The site on this DUF3892 domain-containing protein from Paenibacillus xerothermodurans posed a mixed chemical problem: a helix, strands and loops set hydrophobic side chains beside charges of both signs. An antibody Fv had to cover that surface without stranding polar groups away from water. Nothing was measured in a lab; every structure and outcome was computed.

Target sequence: MGPHTVNPNKAIIRAVHYDNGAIGAVQFQNGAVADIAHAIGMAEAGMIEDVNTGRNREGQKTLRSYPDGDPSNNLSNLPRF

Starting Fv, numbered sequentially along each chain: VH: EVQLVESGAEVVKPGASVKMSCKASGYTFTLYAIHWIKQTPGQGLEWIGAIFPYLDFISYTQKFKVKATLTSDKSSSTAYMQLSSLTSEDSAVYFCARLEITDDEALQYWGQGTSVTVSS VL: DIVMTQSPASLTVSLGQRATISCRASKSLRKSKRNFLHWYQQRPGQPPKLLIYLASKLESGVPARFNGSGSGTDFTLNIHPVEEEDAATYYCQHNLSSAWTFGSGTKLEIK

Computed backbone of the complex, before any changes:
Amino acid sequence: MGPHTVNPNKAIIRAVHYDNGAIGAVQFQNGAVADIAHAIGMAEAGMIEDVNTGRNREGQKTLRSYPDGDPSNNLSNLPRF
Amino acid sequence: EVQLVESGAEVVKPGASVKMSCKASGYTFTLYAIHWIKQTPGQGLEWIGAIFPYLDFISYTQKFKVKATLTSDKSSSTAYMQLSSLTSEDSAVYFCARLEITDDEALQYWGQGTSVTVSS
Amino acid sequence: DIVMTQSPASLTVSLGQRATISCRASKSLRKSKRNFLHWYQQRPGQPPKLLIYLASKLESGVPARFNGSGSGTDFTLNIHPVEEEDAATYYCQHNLSSAWTFGSGTKLEIK
């Protein structure tokens, strides 16, 4: 996994908590934890590196990796907690 | 209905500080960032930064990182901006704004603006 | 940081004619097939009002005479036919990076 250029105004997710197969919370590199609703709000504000929001088939917002072709920043590849 | 109501106009002396407020209502305050925008008379709009109240995560434009301090009070659903070491260049209208809920596209909700006049 | 360049700085247009306002970004604003470029209208004494989001989508309640187009680095706002109430300053804005930037503005006057 190669180094990423760090954006000084963005948080970095280091671990993900899954609840029934879907992301329920994320942990940032500073140790702070946000549930999915707050993580989505933070991502929409542009405050999280390498993530985007989308909608599932039920129209609900979800957090997902940007499709940039770098599998090292894929949320599914992060440690789980 | 989402509303952002800003504090009243300020006339202040050079070298002083000013703290303005943006009271939010009609939504869950911790779920959205509050953005701050400066408008100089006859000039364009400048994004100052934003605060996400849940974690007090703050992002600043580099130009404003020393000038502005963003805070929030979850119990009153109010965001604050303090401007320090005021000069005439800080005379402006300052807006708070929030994104629309449907997607992270644009600043849909704006406060009415706080006018700051730095006068000697 | 992404630099936003608007032109012209001002224009005067006769009632019923077309106003064309240009916005250029120093880097592409296109990501995941979306253009993160928005247009705002500001009448004197009022806060900015969102007109167009994601380059071309009309905000609810905005008249169809407003049209946004463009992709990547070059974007255009067209107003046709221009009406008296359109006298205002127009700003483009991007939210692609953490440092969100507005264009310098275009003042539209009606003669």

## Variant 1

Heavy-chain Leu31, which lay against the target's helix at Ala37 and His38, was changed to Met. The predicted binding verdict: worsened. No reliable complex emerged. Compact, branched leucine may have fitted the helix better than flexible methionine.

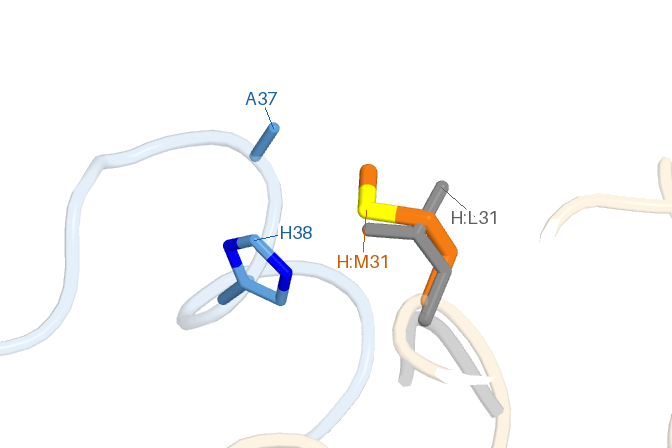
Heavy-chain Leu31 to Met near Ala37 and His38, with the old side chain gray, the new one orange and target residues blue. The close-ups each come from a single predicted structure, whose polar contacts are dashed; the text follows the consensus of the predictions, so the two can differ.

## Variant 2

Three heavy-chain swaps came together: Ile51 to Ala, Tyr54 to Gly and Ile101 to Pro. Ile51 had grazed target Met47, Tyr54 had covered Ala34 and His38, and Ile101's backbone had hydrogen-bonded to Lys61. Upon these swaps, the complex was predicted to form less readily, and its geometry became uncertain. Losing the ring or constraining the backbone with proline could have contributed, but no swap was isolated.

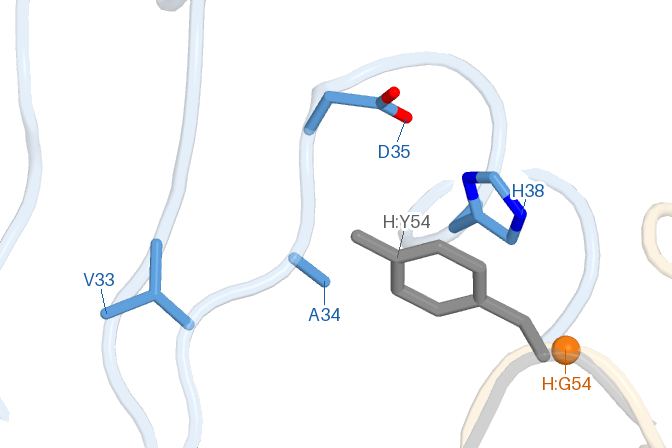
Heavy-chain Tyr54 to Gly beside target Val33, Ala34, Asp35 and His38.

## Variant 3

Heavy-chain Thr102, in CDR-H3 and just within reach of target Lys61, became Glu. With this swap, the binder was expected to bind more avidly, and it became the template. Glu102 hydrogen-bonded through its backbone to target Arg55. An acid plausibly suited this basic corner, although the new bond did not use its side chain.

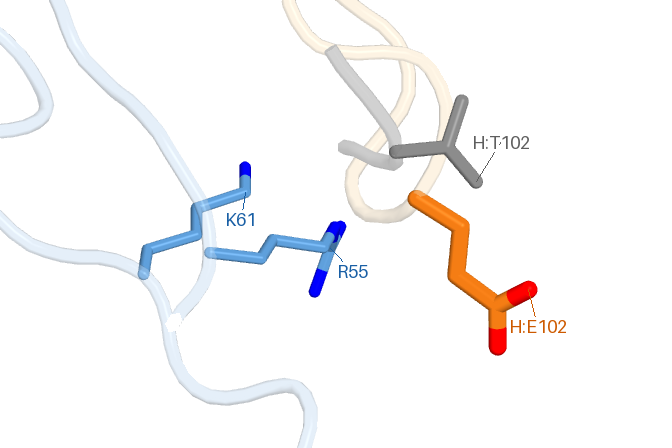
Heavy-chain Thr102 to Glu near target Arg55 and Lys61.

## Variant 4

Heavy-chain Ser59, which sat against target Asn9 and hydrogen-bonded to its backbone, became Glu. For this variant, predicted binding strength shrank sharply, leaving no dependable placement. Glutamate was probably too long for the space and could not replace serine's hydroxyl as a donor.

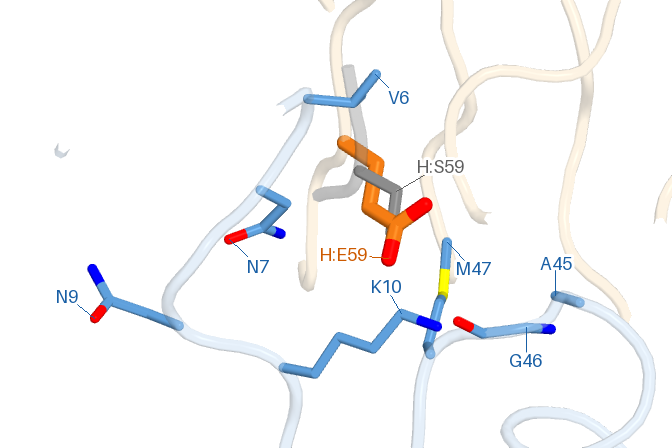
Heavy-chain Ser59 to Glu among target residues including Asn9, Lys10 and Met47.

## Variant 5

Heavy-chain Tyr54 to Thr replaced the ring lying over target Ala34 and His38. Swapping in threonine left a much weaker binder in the prediction, with no settled position on the target. A short side chain presumably could not cover the same surface.

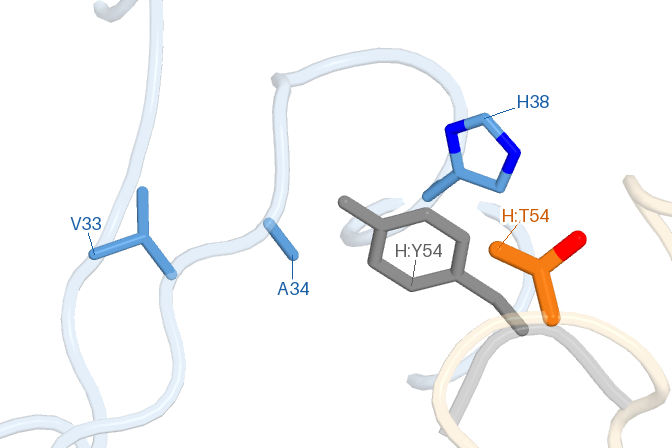
Heavy-chain Tyr54 to Thr near target Val33, Ala34 and His38.

## Variant 6

Heavy-chain Ile58 to Thr accompanied light-chain Lys31 to Arg and Ser32 to Asp. Ile58 had skimmed target Pro8 and Asn9, Lys31 had rested on Tyr66, and Ser32 had brushed Tyr66 and Pro67. The computed verdict was improved binding, and all three swaps entered the template. Arg31 stayed against Tyr66 and added a hydrogen bond to it, Asp32 settled against Pro67, and Thr58 remained peripheral. A closer light-chain fit to this loop may have helped, though credit could not be divided.

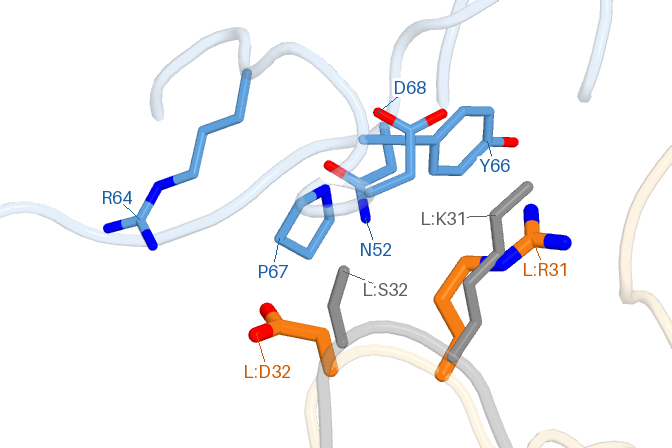
Light-chain Lys31 to Arg and Ser32 to Asp near target Tyr66, Pro67 and Asp68.

## Variant 7

Heavy-chain Tyr54 to Lys and Leu99 to Ser were combined with light-chain Asp32 to Ser. The old residues had contacted target Ala34 and His38, Glu44, and Pro67, respectively. Upon these swaps, the modelled complex formed far less readily, and no trustworthy arrangement remained. Removing the ring again was a plausible cause, but the other swaps could have added to the loss.

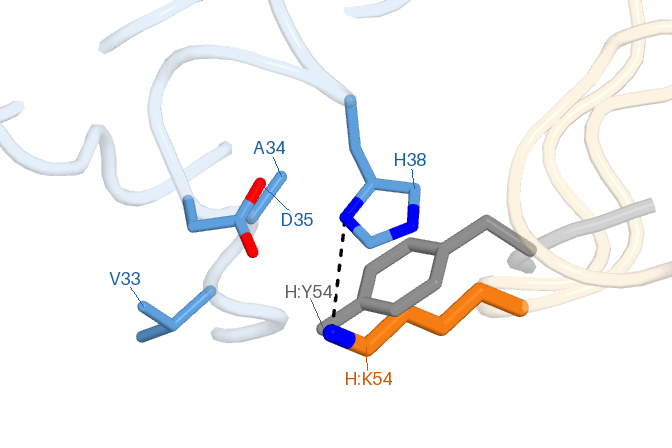
Heavy-chain Tyr54 to Lys beside target Val33, Ala34, Asp35 and His38.

## Variant 8

Light-chain Ser98, in CDR-L3 and only glancing off target Lys10, became Ile. With isoleucine, the binder was predicted to bind more avidly, and the swap was carried forward. Ile98 nestled against target Asn9 and Gly46, probably filling space that serine had left open. Elsewhere, heavy-chain Ser59 regained its hydrogen bond to the Asn9 backbone, and heavy-chain Asp103 its salt bridge with Arg55.

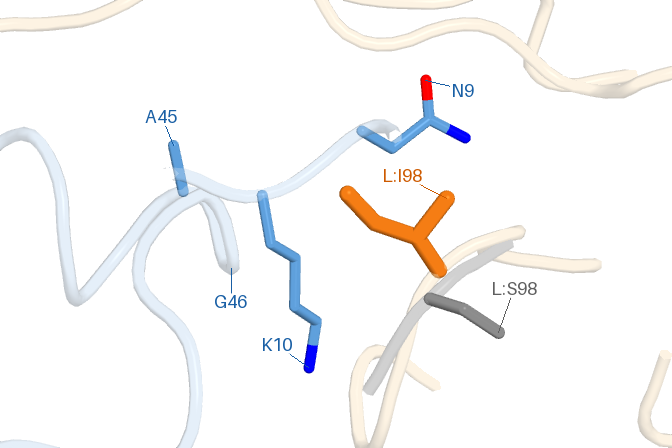
Light-chain Ser98 to Ile near target Asn9, Lys10, Ala45 and Gly46.

## Variant 9

Heavy-chain Glu105, whose negative charge lay near that of target Glu44, became Tyr. For this variant, predicted binding strength persisted at about the same level, and the template kept Glu. Tyr105 found no lasting contact. The apparent repulsion may have cost little, perhaps because water screened it.

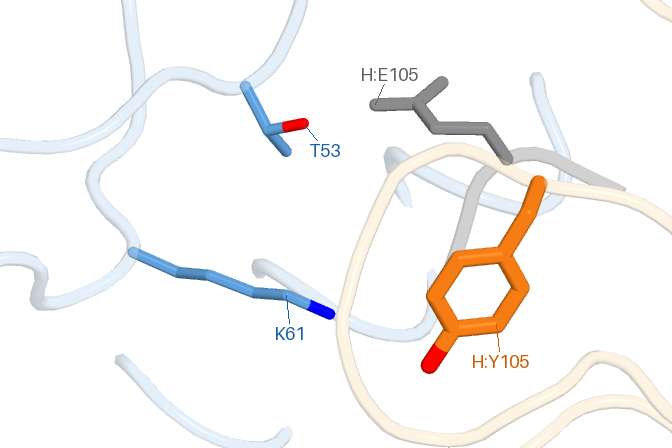
Heavy-chain Glu105 to Tyr, shown with target Thr53 and Lys61.

## Variant 10

Heavy-chain Phe52, seated among target His38, Gly41, Met42 and Met47, became Ile. Swapping in isoleucine gave a far weaker predicted binder that could not be placed with confidence. Hydrophobicity alone seemed insufficient: a flat ring probably fitted the opening that glycine left on the helix.

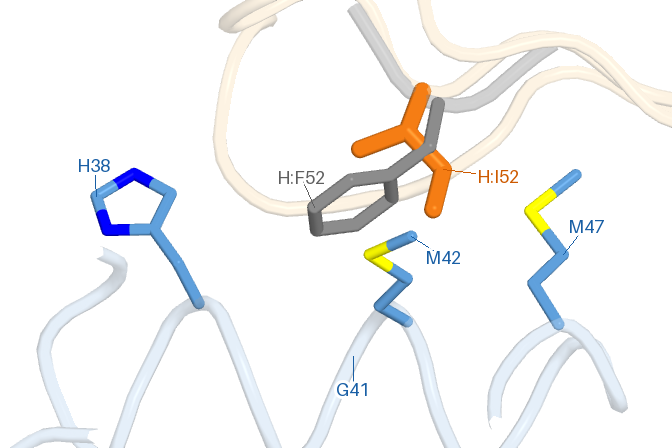
Heavy-chain Phe52 to Ile, overlaid on the earlier design's pose, with target His38, Gly41, Met42 and Met47.

## Variant 11

The heavy chain received Ile51 to Thr, Asp56 to Glu and Phe57 to Gly. Ile51 had grazed target Met47, Asp56 had lacked a stable partner, and Phe57 had spanned Asn9, Lys10, Ala11, Met42 and Met47. The predicted verdict was greatly worsened binding, with the interface unresolved. Losing Phe57's broad coverage was the likeliest cause, although it was not tested alone.

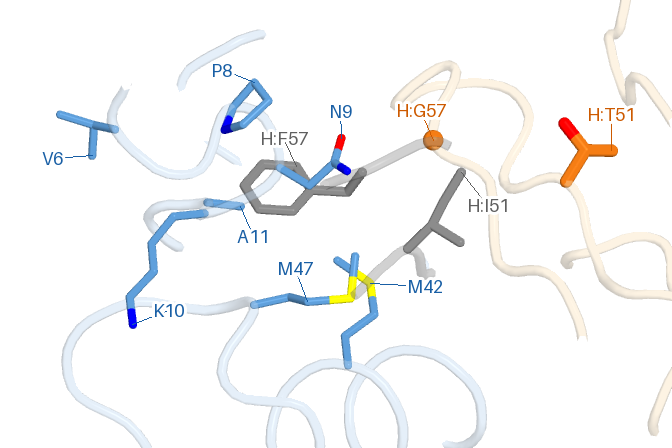
Heavy-chain Phe57 to Gly and Ile51 to Thr near target Asn9, Lys10, Ala11, Met42 and Met47.

## Variant 12

Heavy-chain Tyr54 became Phe. In this template, tyrosine had covered target Ala34 and His38 and hydrogen-bonded to the Val33 backbone. Upon the swap, the complex was expected to form about as readily, and Tyr was retained. Phe54 lost the hydrogen bond but kept the ring contacts. Set beside the Gly, Thr and Lys variants, this suggested that the ring mattered more than the hydroxyl.

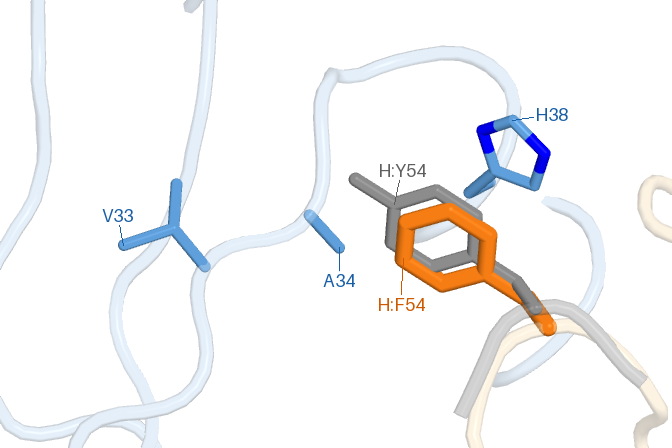
Heavy-chain Tyr54 to Phe near target Val33, Ala34 and His38.

## Variant 13

Heavy-chain Ala33, lightly touching target Ala45 and Met47, became Pro. With proline, the binder was predicted to bind far less avidly and took up no well-defined position. Such slight contacts did not explain the loss; a larger residue may have crowded or distorted this end of CDR-H1.

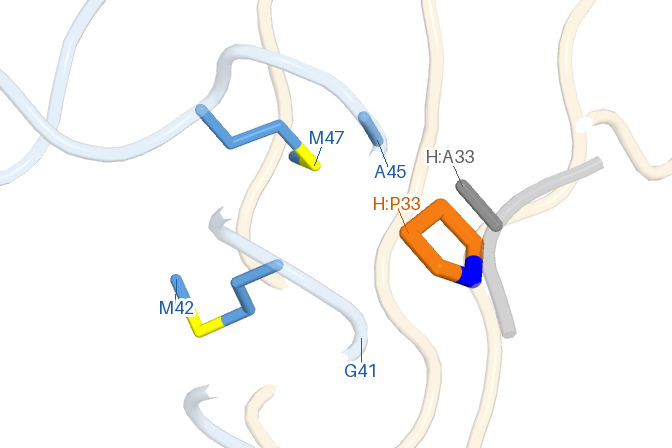
Heavy-chain Ala33 to Pro near target Gly41, Met42, Ala45 and Met47.

## Variant 14

Heavy-chain Ser59 to Glu was tried on the newer template, where serine touched target Met47 as well as Asn9 and its backbone. For this variant, computed binding strength again fell steeply, without a credible complex. The intervening swaps had apparently made no room for a long, charged side chain.

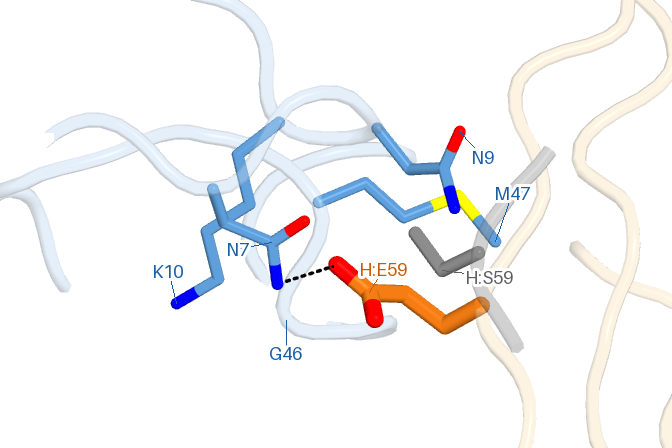
Heavy-chain Ser59 to Glu near target Asn7, Asn9, Lys10, Gly46 and Met47.

## Variant 15

Heavy-chain Ala33 to Glu, Phe52 to Met and Ser59 to Ile were combined. All three old residues had touched target Met47; Ala33 had also brushed Ala45, Phe52 had lain on the helix, and Ser59 had bonded to Asn9. Swapping in the trio left a much weaker predicted binder whose placement was unclear. Each position had already proved sensitive alone, so crowding, buried charge or the missing ring could have been responsible.

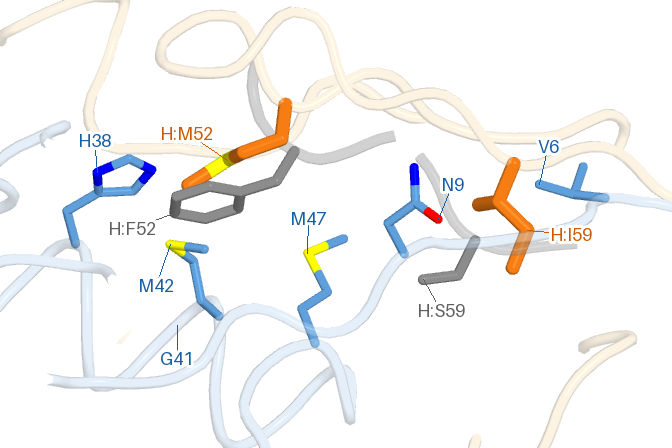
Heavy-chain Phe52 to Met and Ser59 to Ile near target Asn9, His38, Gly41, Met42 and Met47.

## Variant 16

Heavy-chain Ile51, at the fringe of target Met47, became Val. The predicted binding verdict: steady. The template kept Ile. Val51 made the same faint contact, suggesting that the missing carbon had contributed little.

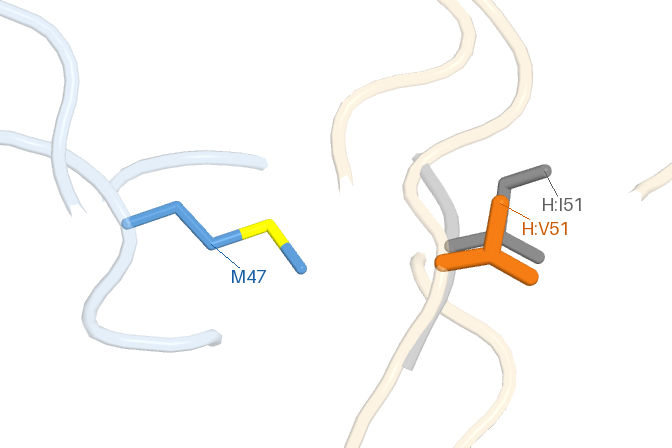
Heavy-chain Ile51 to Val beside target Met47.

## Variant 17

Heavy-chain Leu55, tucked against target Phe28, Ala32 and Met42, became Lys. Upon this swap, the complex was predicted to form far less readily, and no convincing pose was found. Lysine probably brought an unpaired charge into a nonpolar patch.

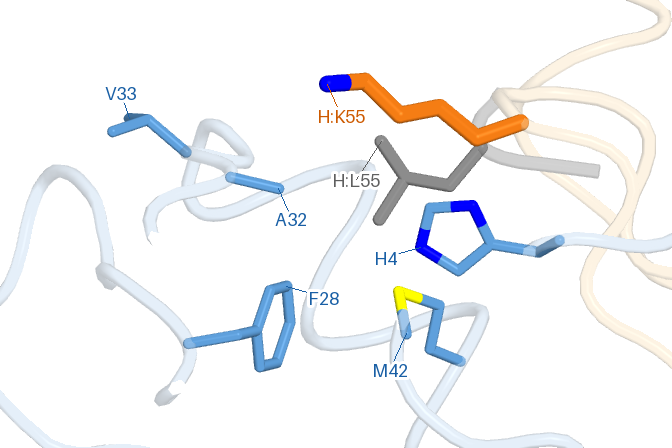
Heavy-chain Leu55 to Lys near target Phe28, Ala32, Val33 and Met42.

## The final template

Variant 8 was the best overall, with a confidently modelled interface and far better predicted binding than the start. It carried heavy-chain Ile58 to Thr and Thr102 to Glu, and light-chain Lys31 to Arg, Ser32 to Asp and Ser98 to Ile.

Final sequence: VH: EVQLVESGAEVVKPGASVKMSCKASGYTFTLYAIHWIKQTPGQGLEWIGAIFPYLDFTSYTQKFKVKATLTSDKSSSTAYMQLSSLTSEDSAVYFCARLEIEDDEALQYWGQGTSVTVSS VL: DIVMTQSPASLTVSLGQRATISCRASKSLRRDKRNFLHWYQQRPGQPPKLLIYLASKLESGVPARFNGSGSGTDFTLNIHPVEEEDAATYYCQHNLSIAWTFGSGTKLEIK

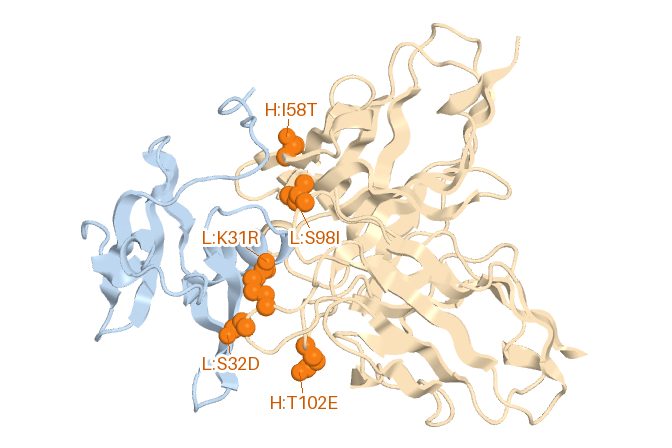
The whole final complex, with the target pale blue, the binder pale orange and side chains that differ from the start as orange spheres.

The predictions favored a hydrophobic CDR-H2 core over target His38, Met42 and Met47. On the heavy chain, that meant Phe52, either Tyr or Phe at 54, Leu55 against target Phe28 and, on less direct evidence, Phe57. Heavy-chain Leu31 was preferred on the helix, as were small residues at the tight spots, Ala33 and Ser59.

Around that core, they favored heavy-chain Glu102 near target Arg55 and light-chain Ile98 against Asn9 and Gly46. Light-chain Arg31 and Asp32, by target Tyr66 and Pro67, were supported only as part of a group. Heavy-chain Val51 and Tyr105 were tolerated without gain. The changes to avoid were removing the core's aromatic rings, putting charge into its nonpolar patch, and enlarging heavy-chain position 33 or 59.